# Side-chain edits in a minibinder against a bacterial cupin

Target, a bacterial cupin: MIHRAKDLKCEIREKMRGGNGKVKIEHFWEAGKDLKAKTRLCAKLTLEPGDSIGFHTHDNEEEVYIITRGEAEAEDNGKTEKLFPGDTILTGGGAGHSIKSVGKEPLEVIAVIHCYQ

Starting binder: SLERLYEILEQVVELLNDNPEKRKKNKKKIKEMEKLIKEVEKFLEEGEDEEEEKRLEKEAEEYIDWYDDNYGP

Backbone model:
Amino acid sequence: MIHRAKDLKCEIREKMRGGNGKVKIEHFWEAGKDLKAKTRLCAKLTLEPGDSIGFHTHDNEEEVYIITRGEAEAEDNGKTEKLFPGDTILTGGGAGHSIKSVGKEPLEVIAVIHCYQ
Amino acid sequence: SLERLYEILEQVVELLNDNPEKRKKNKKKIKEMEKLIKEVEKFLEEGEDEEEEKRLEKEAEEYIDWYDDNYGP
Repeated sequence: MIHRAKDLKCEIREKMRGGNGKVKIEHFWEAGKDLKAKTRLCAKLTLEPGDSIGFHTHDNEEEVYIITRGEAEAEDNGKTEKLFPGDTILTGGGAGHSIKSVGKEPLEVIAVIHCYQ
Repeated sequence: SLERLYEILEQVVELLNDNPEKRKKNKKKIKEMEKLIKEVEKFLEEGEDEEEEKRLEKEAEEYIDWYDDNYGP
């Protein structure tokens, strides 16, 4: 199956997880509609400079963030780090994270969540 | 604000109903949210009770948080 970028299902969320501003979520594929595996999220996230997703945890699942554009400041396992395109974060098993767009360009992140069950 | 939470809550219900698996799995939750949406609509048109407004906001926030925990990044 091929899904064209212009046809992705899009949602815009504000102050996500107690964060700042907006997050655009473009679903590459939808769980329960397209995806047959235990992947509940497969999407591109876009955050304008200064926007963020607040700190939250992932229980019985893990989330991969892949930075593809812009610059991020992310909290993971009590440490805050600056991330650049090509860098990745893996958070799961009850651990938490947050992410903020800190560069001049929009932050683009590919996000995938795999459920343990 | 209650108006903003109402808009997000409507979006959440639409996203759940648009996905057959999510719709089937969450029938009870969807019915609960649809009922809350009607209560909020009525309040936004007619209501002035500050305690009722706070209750509606809290309930809406709880469903939105639940959605994010299950289906959000």

All structures and binding effects described here are computed predictions, not measurements.

## Round 1: L15→R

As modelled, L15→R is a non-event for binding. On binder helix 1, leucine rests against target K9 and E11. Arginine gives up K9 but forms a salt bridge with E11, while binder D18 gains a salt bridge to target K33 and approaches the like-charged E30. These changes may cancel, and the starting design remains the template, the best design so far.

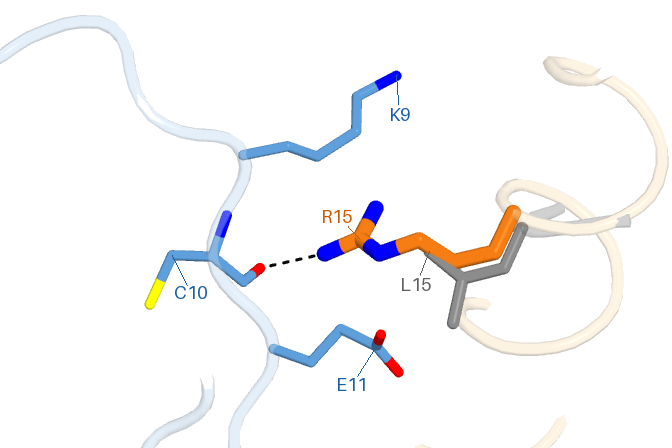
L15→R beside target K9 and E11, with the old side chain in gray, the new one in orange and target residues in blue. The close-ups each come from a single predicted structure, whose polar contacts are dashed; only those that persist from model to model count as bonds in the text.

## Round 2: D68→I

Taken on its own, D68→I is predicted to disfavor binding strongly. The aspartate, on helix 3, forms a salt bridge with target R13 and lies against R17, which it hydrogen-bonds through its backbone. Isoleucine offers these arginines no countercharge, a plausible cause, although the variant cannot be placed reliably enough to read its contacts.

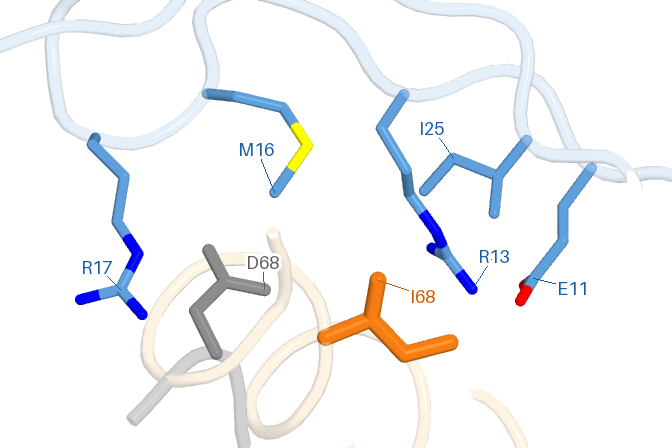
D68→I with target R13, M16 and R17.

## Round 3: I64→L

Predicted binding after I64→L improves greatly. Either side chain at this helix 3 position only grazes target R13, so the direct contact does not explain the gain. Elsewhere, binder I8 now meets target E14, binder D18 pairs with target K33, and binder Y67 hydrogen-bonds to target E11. Leucine, which suits helices better, may subtly reseat the binder. The edit enters the template.

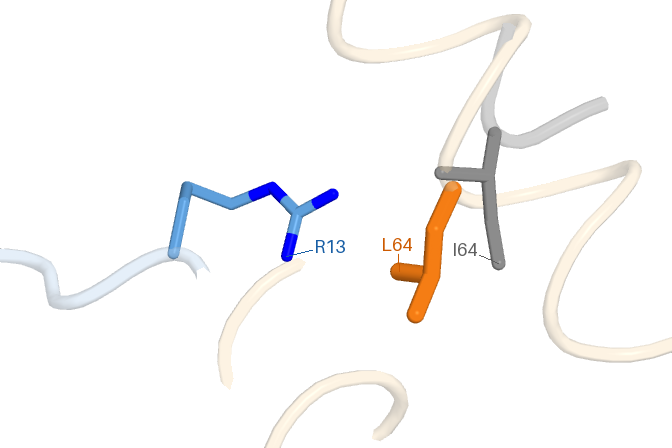
I64→L beside target R13.

## Round 4: G72→D

By prediction, G72→D is a loss for binding. In the binder's C-terminal loop, aspartate keeps glycine's backbone hydrogen bond to target R40 and adds a salt bridge to R17 and a hydrogen bond to H56. However, binder R4, Q11 and I8 each lose a packing contact, suggesting that the tail's new interactions come at the expense of helix 1. G72 stays.

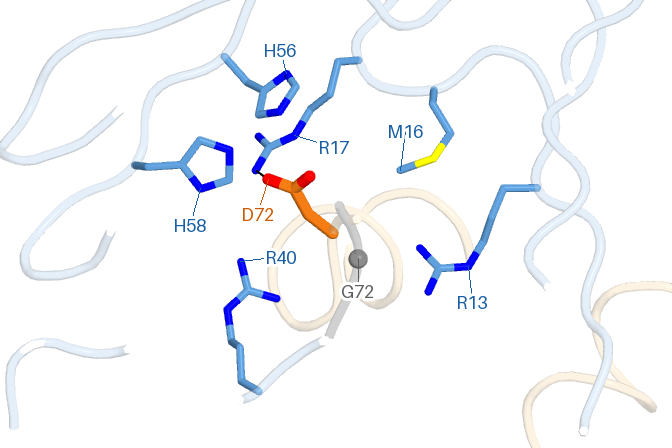
G72→D among target R17, R40 and H56.

## Round 5: R4→S

In isolation, R4→S appears binding-neutral in the model. Early in helix 1, arginine lies against target E14 and forms a salt bridge with it, but also sits near the positive K22. Serine hydrogen-bonds to E14 and avoids that repulsion, which may compensate. Binder Y67 also loses its packing against target R13. The template keeps R4.

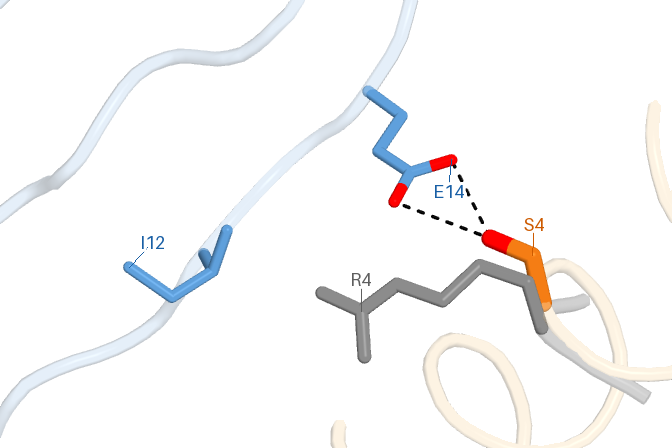
R4→S next to target I12 and E14.

## Round 6: N19→G

Computed binding deteriorates after N19→G. From the loop after helix 1, asparagine hydrogen-bonds to the backbone of target A31. Glycine makes no lasting contact, and binder I8, D18 and E21 lose contacts with target R13, K33 and G32, respectively. The asparagine probably anchors this loop, and it is retained.

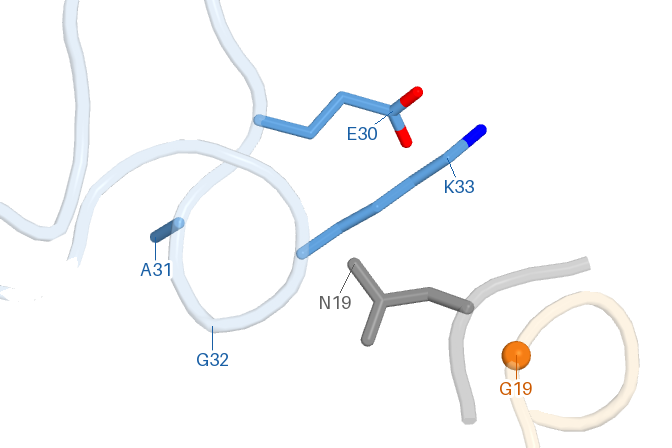
N19→G facing target A31, G32 and K33.

## Round 7: N70→I

In the predictions, N70→I makes little difference to binding. This helix 3 residue hydrogen-bonds to target R40 through its backbone, as isoleucine also does, which probably explains the tolerance. Binder Y71 gains a backbone bond to the same arginine, while binder I8 and Q11 lose some packing. The template is unchanged.

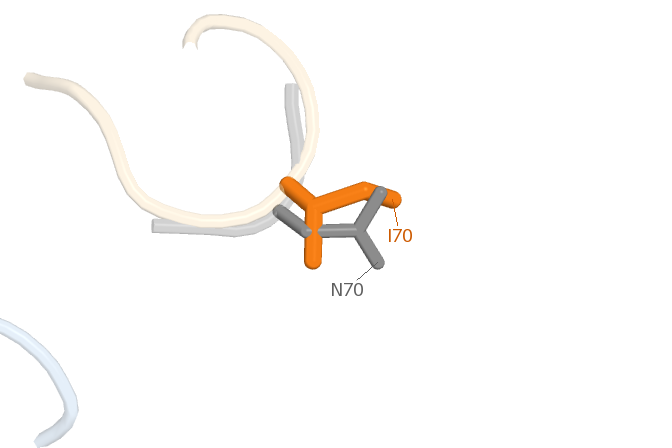
N70→I, with no target residue near enough to be drawn.

## Round 8: I8→Q

Taken alone, I8→Q is expected to favor binding. Isoleucine on helix 1 lies against target R13 and E14. Glutamine preserves that packing and adds hydrogen bonds to R13 and to the backbone of target I12 and E14. Its amide seems to satisfy polar groups on this strand that a hydrocarbon can only cover. Q8 joins L64 in the template.

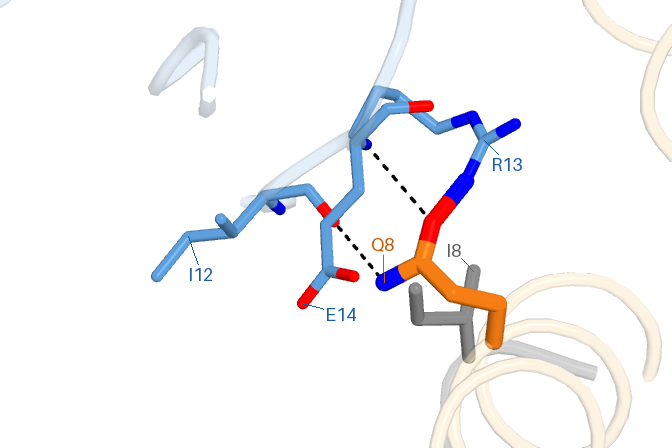
I8→Q along target I12, R13 and E14.

## Round 9: D68→A

Modelled binding weakens after D68→A. Alanine still touches target R13, but the salt bridge, the contact with target M16 and the backbone bond to R17 are gone, and the binder sits differently. Together with D68→I, this suggests that the carboxylate helps position helix 3. D68 is kept.

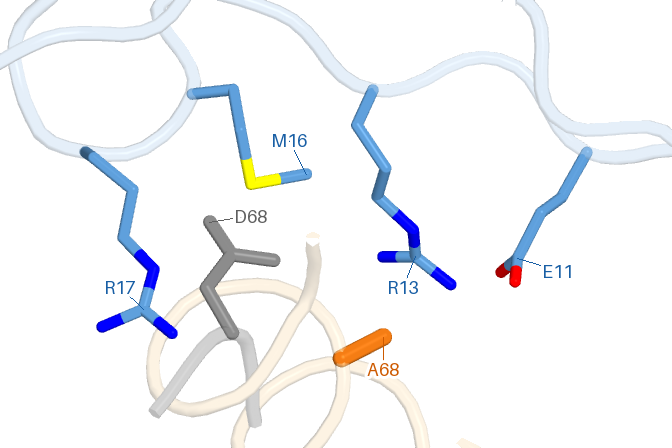
D68→A near target R13, M16 and R17.

## Round 10: L15→M

As computed, L15→M is a gain for binding. Methionine contacts target K9 and E11, just as leucine does, and binder D18 now also packs against K9. The contacts explain little, though a flexible, unbranched, uncharged chain may fit the aliphatic stems of these target residues better. M15 is carried forward.

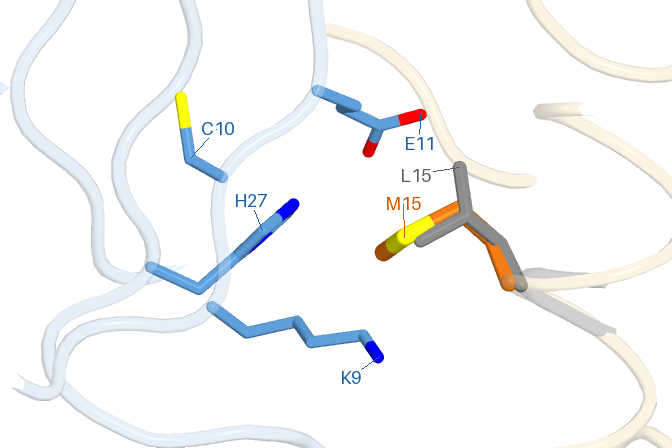
L15→M with target K9, E11 and H27.

## Round 11: M15→W

On its own, M15→W is predicted to disfavor binding. Tryptophan keeps target K9 but exchanges E11 for H27. Further along helix 1, binder Q8 loses its hydrogen bonds to the target backbone and its packing against R13. The bulky ring may lever the helix away from the strand, and the template retains methionine.

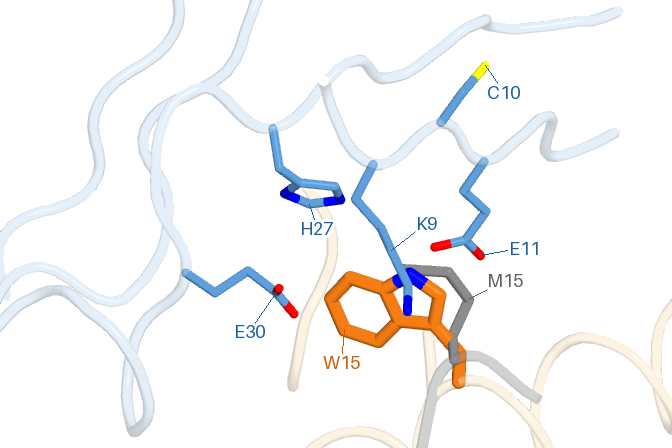
M15→W beside target K9, E11 and H27.

## Round 12: N19→W

Predicted binding deteriorates sharply after N19→W. Tryptophan reaches target K9, H27 and E30 and hydrogen-bonds to E30, but the bond to the A31 backbone disappears, as does binder D18's packing against K9. Glycine also loses the A31 bond, so that specific interaction seems to matter more than added surface. N19 stays.

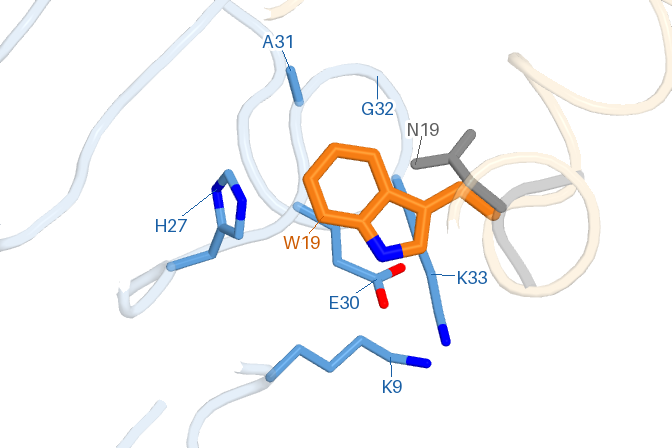
N19→W among target K9, H27, E30 and A31.

## Round 13: D18→H

According to the model, D18→H is a non-event for binding. At the end of helix 1, histidine still touches target K9 but trades aspartate's salt bridge for hydrogen bonds to target E30 and K33. Binder E14 takes up a salt bridge with K9, perhaps making up the difference. The template keeps D18.

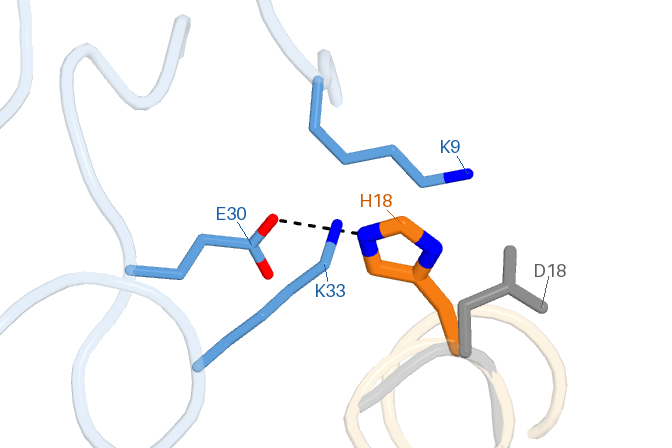
D18→H with target K9, E30 and K33.

## Round 14: Y67→Q

Considered alone, Y67→Q is expected to disfavor binding. From helix 3, tyrosine lies across target E11 and R13 and hydrogen-bonds to E11, whereas glutamine scarcely reaches E11. Binder Q8 also loses its hydrogen bond to R13. New salt bridges, from binder D65 to target R13 and binder D18 to target K33, apparently cannot replace the ring. Y67 is retained.

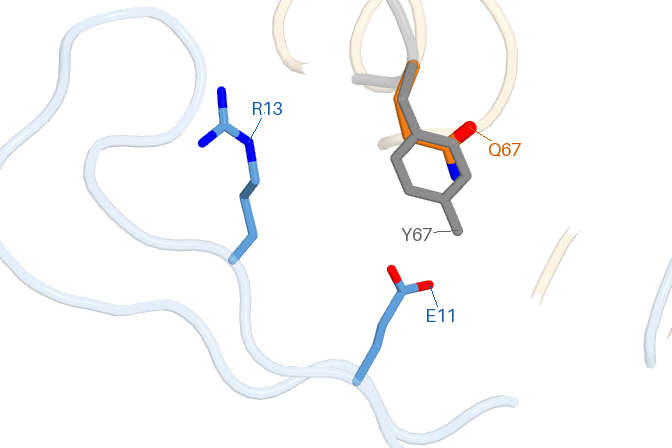
Y67→Q facing target E11 and R13.

## Round 15: P73→V

Computed binding falls steeply after P73→V. The binder's terminal proline nestles among target M16, I25 and L45, with backbone hydrogen bonds to R17 and H56. Valine keeps these and adds target L41 and Y65, so local contacts do not explain the loss. Binder Y67 and N70 do lose contacts with target R13 and R40, respectively, hinting that proline's rigid ring organizes the preceding segment. P73 stays.

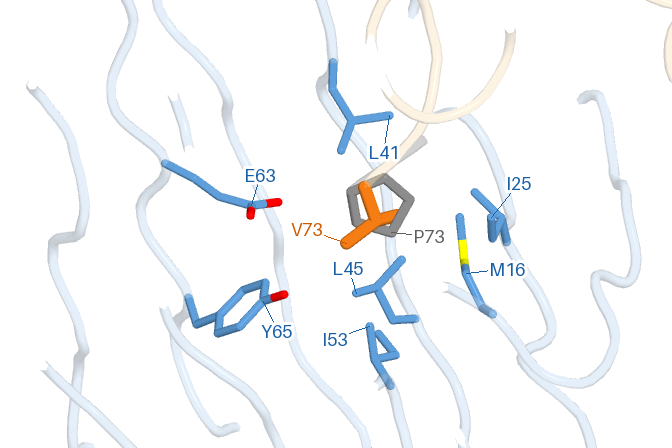
P73→V among target M16, I25, L41, L45 and Y65.

## Round 16: P73→T

As modelled, P73→T is a loss for binding. Threonine retains target M16, L45 and H56 and hydrogen-bonds to E63 and Y65, but lets go of I25 and R17. Binder Y67 again loses its packing against target R13. The hydroxyl may partly offset the missing ring, which would explain a milder loss than with valine. The template is unchanged.

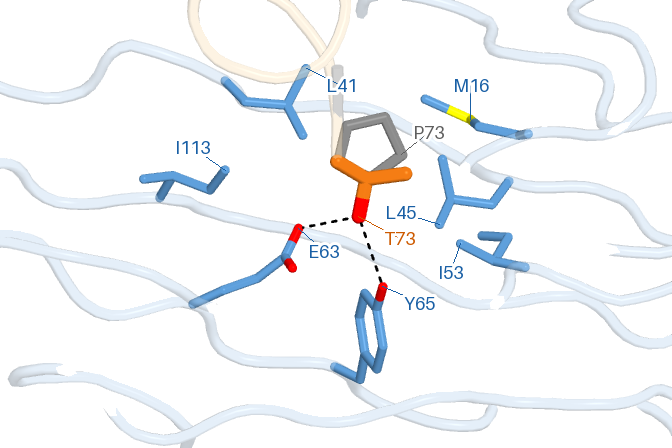
P73→T with target M16, L45, E63 and Y65.

## Round 17: Q11→H

Taken on its own, Q11→H is predicted to disfavor binding. Both residues contact target E11 from helix 1, but only glutamine hydrogen-bonds to the backbone of target I12. Binder Q8 also loses its packing against target R13 and its bond to the E14 backbone, suggesting that the two glutamines grip the strand together. Q11 is kept.

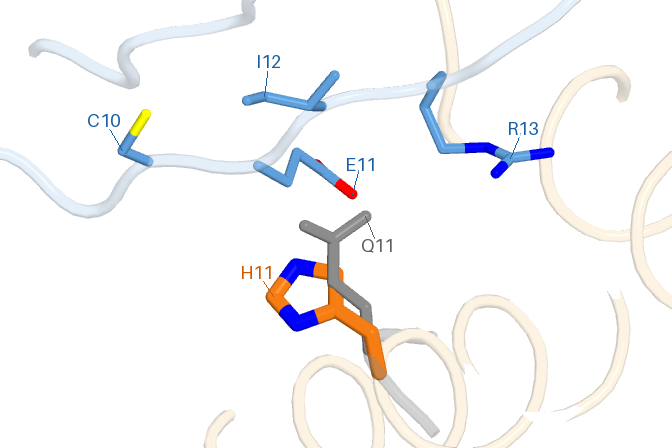
Q11→H along target E11, I12 and R13.

## The design with I8→Q, L15→M and I64→L

The best design overall is the template from round 10. It is predicted to bind far better than the starting design, and its interface is modelled with confidence.

Final binder: SLERLYEQLEQVVEMLNDNPEKRKKNKKKIKEMEKLIKEVEKFLEEGEDEEEEKRLEKEAEEYLDWYDDNYGP

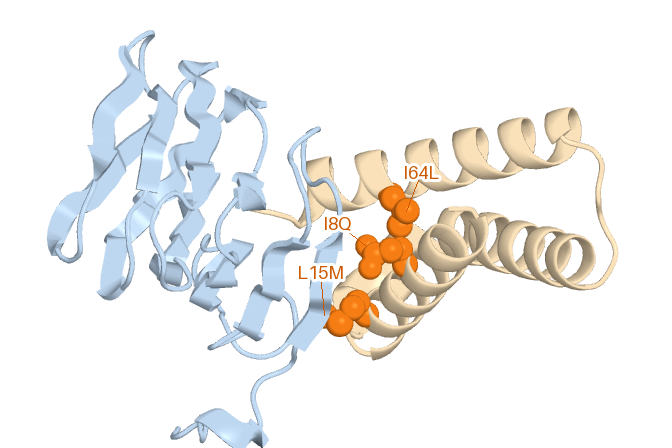
The whole final complex, with the target in pale blue, the binder in pale orange and the side chains from I8→Q, L15→M and I64→L as orange spheres.

## What this target wants from a binder

Along binder helix 1, the predictions favor glutamines at 8 and 11, which hydrogen-bond to the backbone of the target strand spanning I12 to E14. Position 15 does best with flexible methionine against target K9 and E11, and loop position 19 with asparagine bonded to the backbone of target A31. On helix 3, the preferences are leucine at 64, tyrosine at 67 across target E11 and R13, and aspartate at 68 opposite R13. The binder's tail fares best with glycine at 72 and proline at 73, the latter seated among hydrophobic target residues.

Binder positions 4, 18 and 70 tolerate the one substitution tried at each. The predictions disfavor tryptophan at 15 or 19, glycine at 19, histidine at 11, glutamine at 67, nonpolar residues at 68, aspartate at 72 and β-branched residues at 73. Extra contacts at an edited position do not by themselves improve predicted binding, particularly when existing ones are lost elsewhere.